# Side-chain swaps in a minibinder against AdaA

A phenylalanine at the end of a target helix lies between two helices of the binder and touches both. It belongs to the bacterial bifunctional transcriptional activator/DNA repair enzyme AdaA, and the sequence used here may cover just one domain of that protein. Every structure and every effect on binding described here is predicted by computation, not measured.

Target sequence: MKRITIDSLSDQFDIPTSTLKRCFKGVYGTTIHHYLKECRINAAKHLLQESDQSILEIANAVGYENGSKFTSAFKEATGVTPSDYRKV

Starting binder, 86 residues: MSDMVRAEYLIAFARALEGAQAERSEAAGDSEEIRRLKRRLREVISPLVRRMEEARGSLEEVERLFDELVEEGKKLVKKIEAVEAR

Structure prediction before any mutation:
């Protein structure tokens, strides 16, 4: 399947990206990007506690290409690093 | 796990499309033909979004339903555009 982006949907449905973003925020109370980030972080929390996968493996599994970016995003969202989170 | 994240991603975009289409349907000044086409578009999109939500445990099914949503939605959008260009 080809990558789906808000820009591609905007083009295909002839709806401004600002309208798509506004409607999403109206439904979910947050931006599309923030919502997807939350989904990735929640999946990572589960993997950190329920599996033996490395931090890099988990980063890739939840959609980060770069372990450093994953660690930064995880700490920003949870207040701790992935390694510290796993140490429950 | 990436399957779960990807499925939620597609469902989120489908819900955004549903909301944006509902907002377009409220536009004042539309002809009756345009209103009928916009209603039909909503009637296509909303059931597919509900089916995607029910299928969230299967990325393959969510992807197939999303492709159907986009394909059928594009057909109706093109019809609306053709009427508006007249």

The binder meets a mostly helical site with its helices 1 and 3. Each trial makes one or two swaps in the reference, the best design so far, and is ranked against it.

## Trial 1: Tyr9Val and Val77Tyr

Binder Tyr9, in helix 1, rests on target Leu36 and hydrogen-bonds to the backbone of target Ile4. Binder Val77, in helix 3, lies against target Phe13.

Computed binding goes down, and the start remains the reference. The variant cannot be placed reliably on the target. Valine may be too short for position 9, or tyrosine too bulky for position 77, but the paired swaps leave this open.

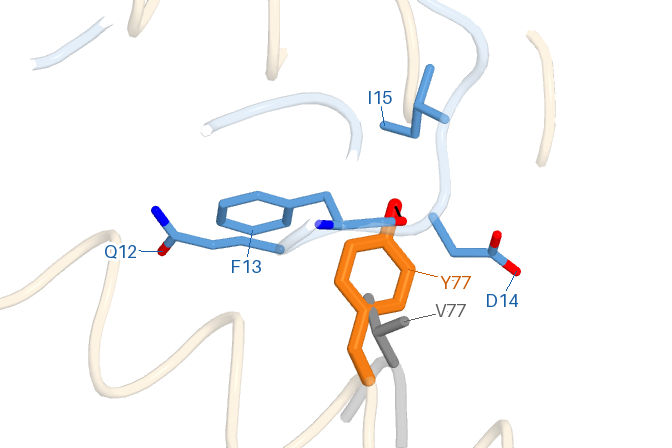
Val77Tyr is shown with the old side chain in gray, the new one in orange, and target Gln12, Phe13, Asp14 and Ile15 in blue. Only one of the repeated predictions is pictured each time, with dashes for its possible hydrogen bonds; only those that persist from model to model count as bonds in the text.

## Trial 2: Met1Arg

Binder Met1 sits in the loop ahead of helix 1, where it grazes target Ala61.

The variant ranks worse and is dropped. Its position on the target is uncertain, so contacts offer no explanation. A long, positively charged side chain may be a poor match for this end of the site.

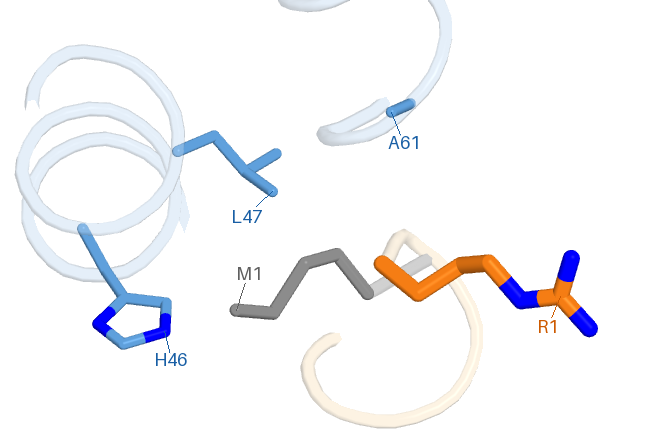
Met1Arg is laid onto the earlier design's pose, beside target His46, Leu47 and Ala61.

## Trial 3: Arg6Lys and Ala16Leu

Both swaps fall in helix 1. Binder Arg6 brushes target Met1 and Lys2, while binder Ala16 sits against target Phe24.

The pair lowers computed binding and is set aside. No dependable complex emerges. Leucine plausibly crowds a spot where the helix runs close to the target, though a cost from the lysine cannot be excluded.

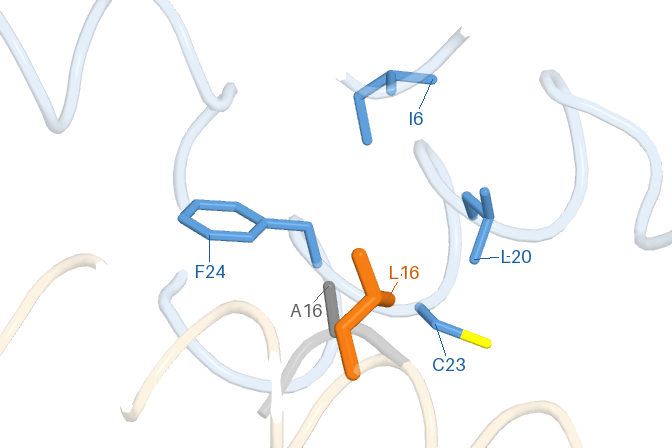
Ala16Leu is shown with target Ile6, Leu20, Cys23 and Phe24.

## Trial 4: Met1Ser and Leu69Phe

Binder Met1 has only a glancing contact with target Ala61, and binder Leu69, in helix 3, only just reaches target Phe13.

This design ranks better and becomes the reference. Phe69 now packs against target Phe13, while Ser1 lightly touches target Ala43 and Ala61. Elsewhere, binder Val5 gains target Cys39, binder Gln21 hydrogen-bonds to the backbone of target Phe13, and binder Met4 loses its packing with target Ala43. The meeting of two aromatic rings is a likely contributor, but neither swap is tested alone.

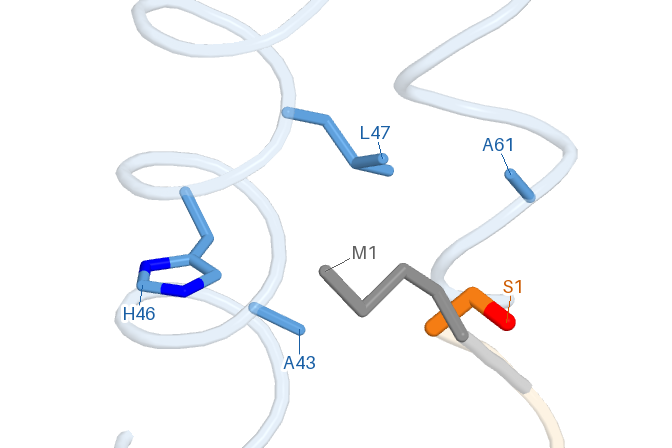
Met1Ser is shown with target Ala43, His46, Leu47 and Ala61.

## Trial 5: Gly19Ala

Binder Gly19, in helix 1, makes faint contact with target Cys23.

Computed binding goes up, and Ala19 is carried forward. The alanine only skims target Cys23 and Val27, so new contact explains little. Alanine favors a helix much more than glycine does, and it may steady this stretch of the binding face.

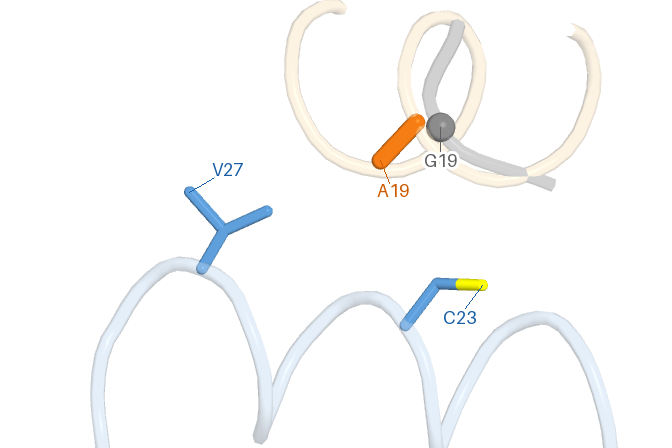
Gly19Ala is shown with target Cys23 and Val27.

## Trial 6: Arg15Lys

In helix 1 of the reference, Arg15 lies across target Val27 and Tyr28.

Lysine ranks worse, so arginine stays. The lysine touches the same residues, and binder Glu8 even gains a hydrogen bond to target Tyr35, so the contacts do not explain the loss. With the charge unchanged, one possibility is that arginine's flat guanidinium group suits the tyrosine ring better.

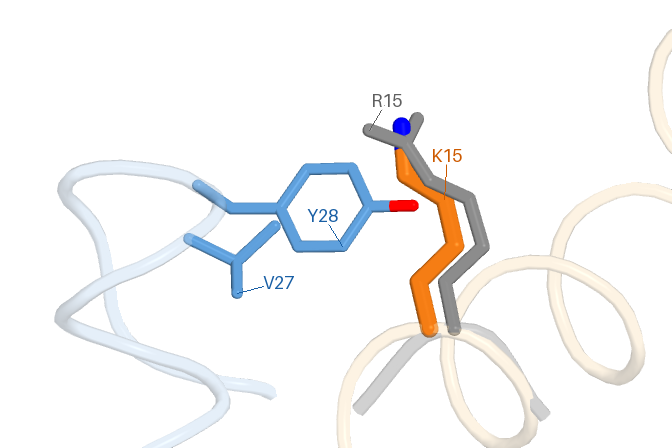
Arg15Lys is shown with target Val27 and Tyr28.

## Trial 7: Arg15Lys and Arg24Thr

Binder Arg15 again starts against target Val27 and Tyr28. Farther along helix 1, Arg24 hydrogen-bonds to the backbone of target Phe13 and forms a salt bridge with target Asp14.

Computed binding goes down sharply, and neither swap is kept. Lys15 retains only target Tyr28, and Thr24 makes no lasting contact. Binder Leu17, Ala20 and Val77 lose their packing with target Leu9, Ile15 and Phe13, respectively, although binder Tyr9 gains packing with target Ile4. The loss exceeds that of Arg15Lys alone, which suggests that Arg24 anchors this end of the helix with a reach and charge that threonine lacks.

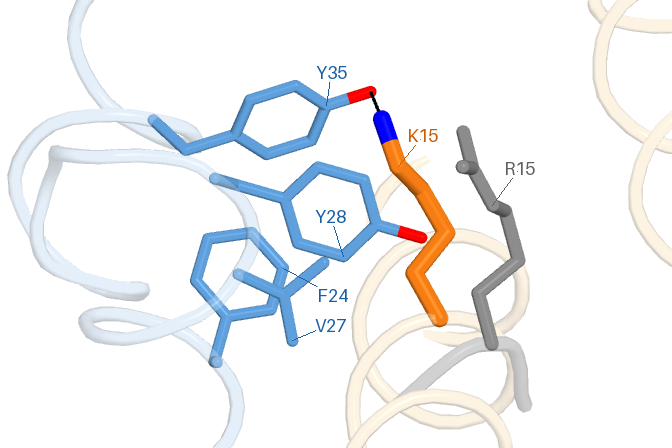
Arg15Lys is shown with target Phe24, Val27, Tyr28 and Tyr35.

## Trial 8: Phe13Leu and Glu63Asp

The binder's own Phe13, in helix 1, sits among target Ile6, Leu9 and Ile32. Binder Glu63, in helix 3, leans on target Met1.

The pair ranks better, and both swaps enter the reference. Leu13 keeps target Ile6 and Leu9 and trades Ile32 for Phe24, while Asp63 has no persistent partner on the target. Leucine may fit this hydrophobic patch more easily than a rigid ring, although its share of the gain is unknown.

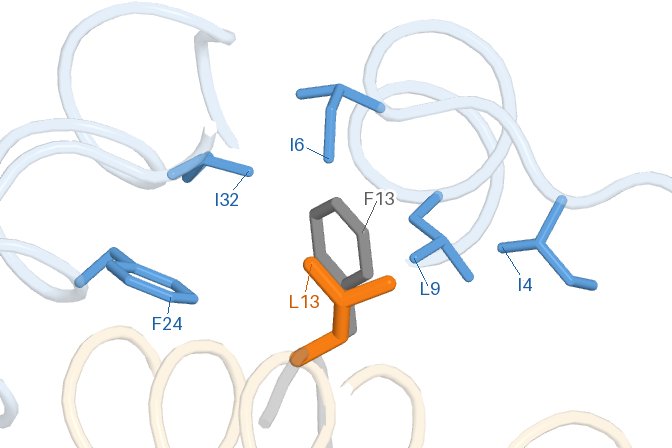
Binder Phe13Leu is shown with target Ile4, Ile6, Leu9, Phe24 and Ile32.

## Trial 9: Tyr9Met

In the current reference, binder Tyr9 rests against target Ile32 and Leu36, without the backbone hydrogen bond it made at the start.

With methionine, computed binding goes up, and this design becomes the reference. Met9 lies against target Tyr35 and Leu36. A long, flexible, nonpolar chain probably follows this surface well, with a reach that the valine of trial 1 lacks.

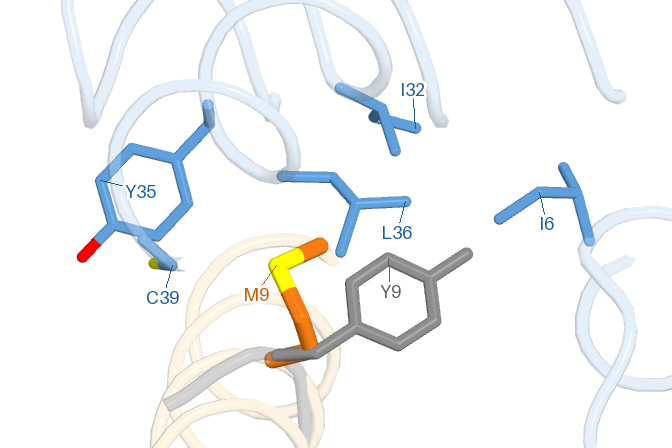
Tyr9Met is shown with target Ile6, Ile32, Tyr35, Leu36 and Cys39.

## Trial 10: Gly73Val

Binder Gly73, in helix 3, is in marginal contact with target Phe13.

The swap ranks worse and is discarded. Val73 does pack against that ring, so added contact is not enough. Its branched side chain may crowd the phenylalanine, which already touches binder Phe69, Val70 and Val77.

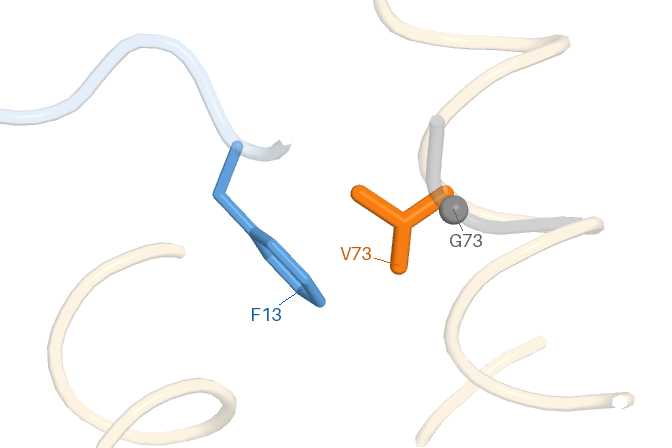
Gly73Val is shown with target Phe13.

## Trial 11: Ala16Ser

Binder Ala16, in the middle of helix 1, meets target Phe24.

Computed binding is essentially unchanged, and the reference keeps alanine. Ser16 makes the same contact. Together with trial 3, this hints that small size matters more here than strict hydrophobicity.

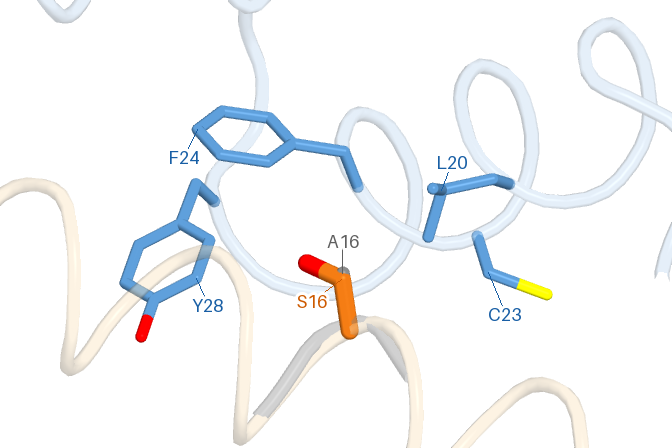
Ala16Ser is shown with target Leu20, Cys23, Phe24 and Tyr28.

## Trial 12: Ala12Leu

Binder Ala12, in helix 1, nestles among the rings of target Phe24, Tyr28 and Tyr35.

Leucine ranks far worse and is not kept. The prediction no longer settles on a trustworthy complex. The aromatic cluster probably has room for little more than a methyl group, so a larger side chain would push the helix away.

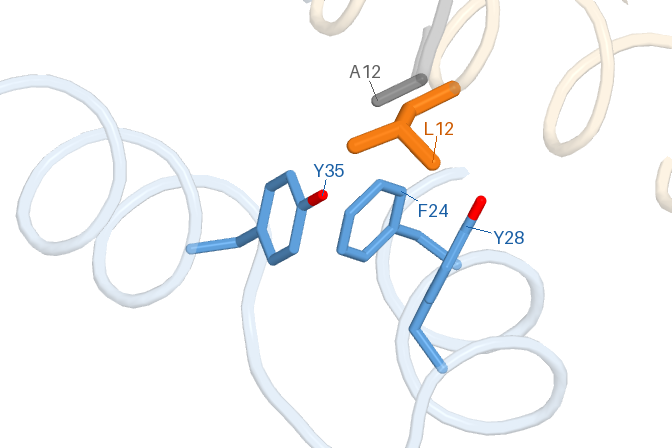
Ala12Leu is shown with target Phe24, Tyr28 and Tyr35.

## Trial 13: Val5Lys and Glu8Ile

Early in helix 1, binder Val5 presses against target Cys39 and Arg40, and binder Glu8 brushes target Tyr35 and Cys39.

Computed binding falls steeply, so the reference stands. The variant's placement is too uncertain to give contacts. Lysine would put a positive charge beside target Arg40 in place of a compact nonpolar group. That is a plausible cause, though Glu8Ile may also contribute.

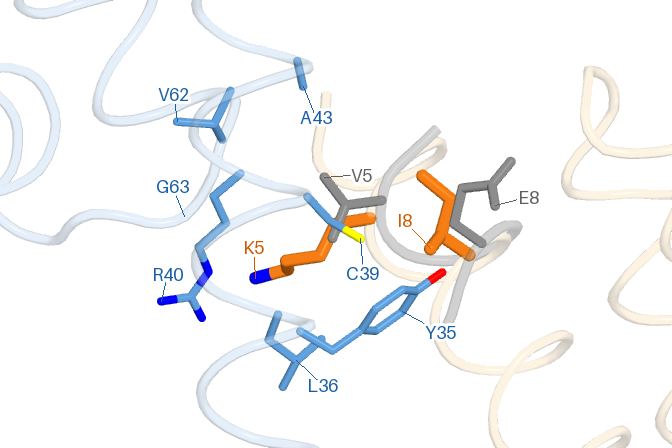
Val5Lys and Glu8Ile are shown with target Tyr35, Leu36, Cys39, Arg40, Ala43, Val62 and Gly63.

## Trial 14: Glu81Ile

Binder Glu81, late in helix 3, touches target Asp14, bringing two negative charges close together.

The variant ranks about the same, and Glu81 stays. Ile81 keeps the contact without the like charge. Any repulsion may be weak here, or its relief may be offset by setting a nonpolar group against a carboxylate.

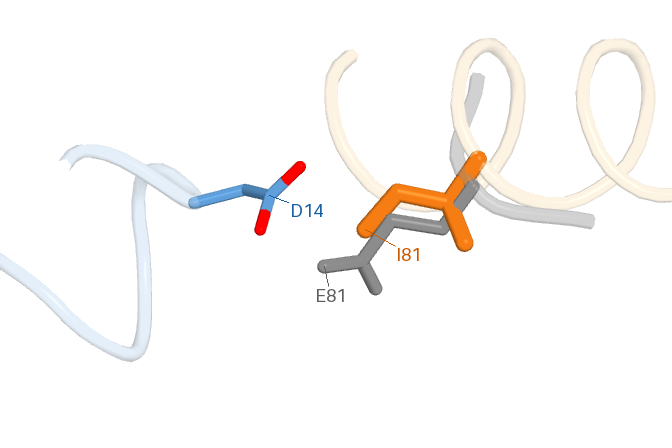
Glu81Ile is shown with target Asp14.

## Trial 15: Met4Leu and Glu23Gln

Toward opposite ends of helix 1, binder Met4 again rests on target Ala43, and binder Glu23 forms a salt bridge with target Arg22.

Computed binding holds about level, and neither swap is adopted. Leu4 keeps the contact with target Ala43, and Gln23 hydrogen-bonds to target Arg22. Each replacement seems to do much the same job as the original, although opposing effects could cancel.

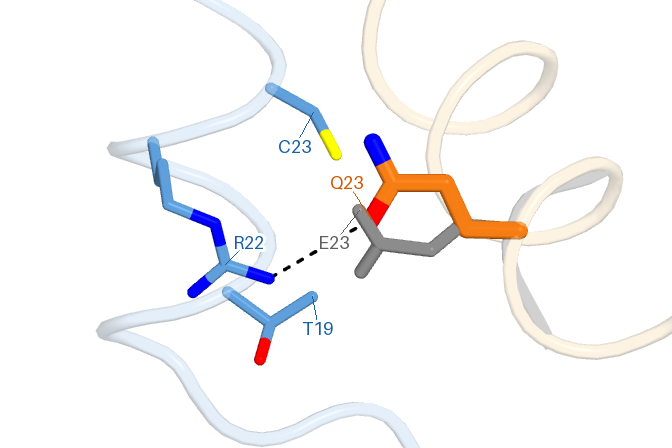
Glu23Gln is shown with target Thr19, Arg22 and Cys23.

## Trial 16: Asp63Trp and Val70Ile

In helix 3, binder Asp63 now grazes target Met1, and binder Val70 sits against target Phe13.

The pair ranks worse and is dropped. Trp63 lies against target Met1 and Ile4, and Ile70 stays on target Phe13. Binder Gln21 gains packing with that phenylalanine, but binder Arg6 loses a hydrogen bond to the backbone of target Lys2. Tryptophan may disturb the target's N-terminus, or isoleucine may crowd the ring; the trial cannot separate the two.

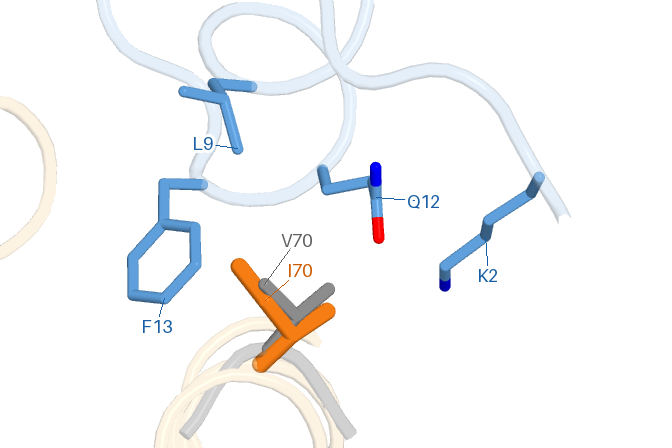
Val70Ile is shown with target Lys2, Leu9, Gln12 and Phe13.

## The final design

The best design overall is the reference set in trial 9, which carries Met1Ser, Tyr9Met, Phe13Leu, Gly19Ala, Glu63Asp and Leu69Phe. It ranks far better than the start, and its interface is predicted with confidence.

Final binder: SSDMVRAEMLIALARALEAAQAERSEAAGDSEEIRRLKRRLREVISPLVRRMEEARGSLEEVDRLFDEFVEEGKKLVKKIEAVEAR

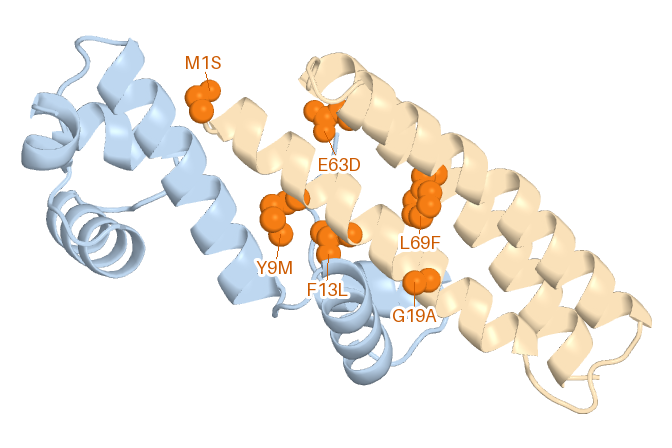
The whole final complex is shown with the target in pale blue, the binder in pale orange, and side chains that differ from the start as orange spheres.

## What this target wants from a binder

The predictions favor a helix 1 whose nonpolar side chains are sized to the target surface. That means a compact valine at binder position 5, a flexible methionine at 9, and leucines at 13 and 17 against target Leu9. Binder positions 12 and 16, facing target Phe24, do best when small, and alanine is preferred to glycine at 19.

Among polar residues, the predictions favor binder Arg15 against target Tyr28, and binder Arg24 reaching target Asp14 and the neighboring backbone. In helix 3, the favored design gathers Phe69, Val70 and Val77 around target Phe13 and leaves Gly73 small. Binder positions 4, 23 and 81 appear to tolerate the swaps tried.

The clearest things to avoid are bulk at binder positions 12 and 73, lysine at 15 and arginine at 1. Paired swaps also warn, less directly, against a positive charge at 5, short side chains at 9 and 24, and added bulk at 16, 63, 70 or 77.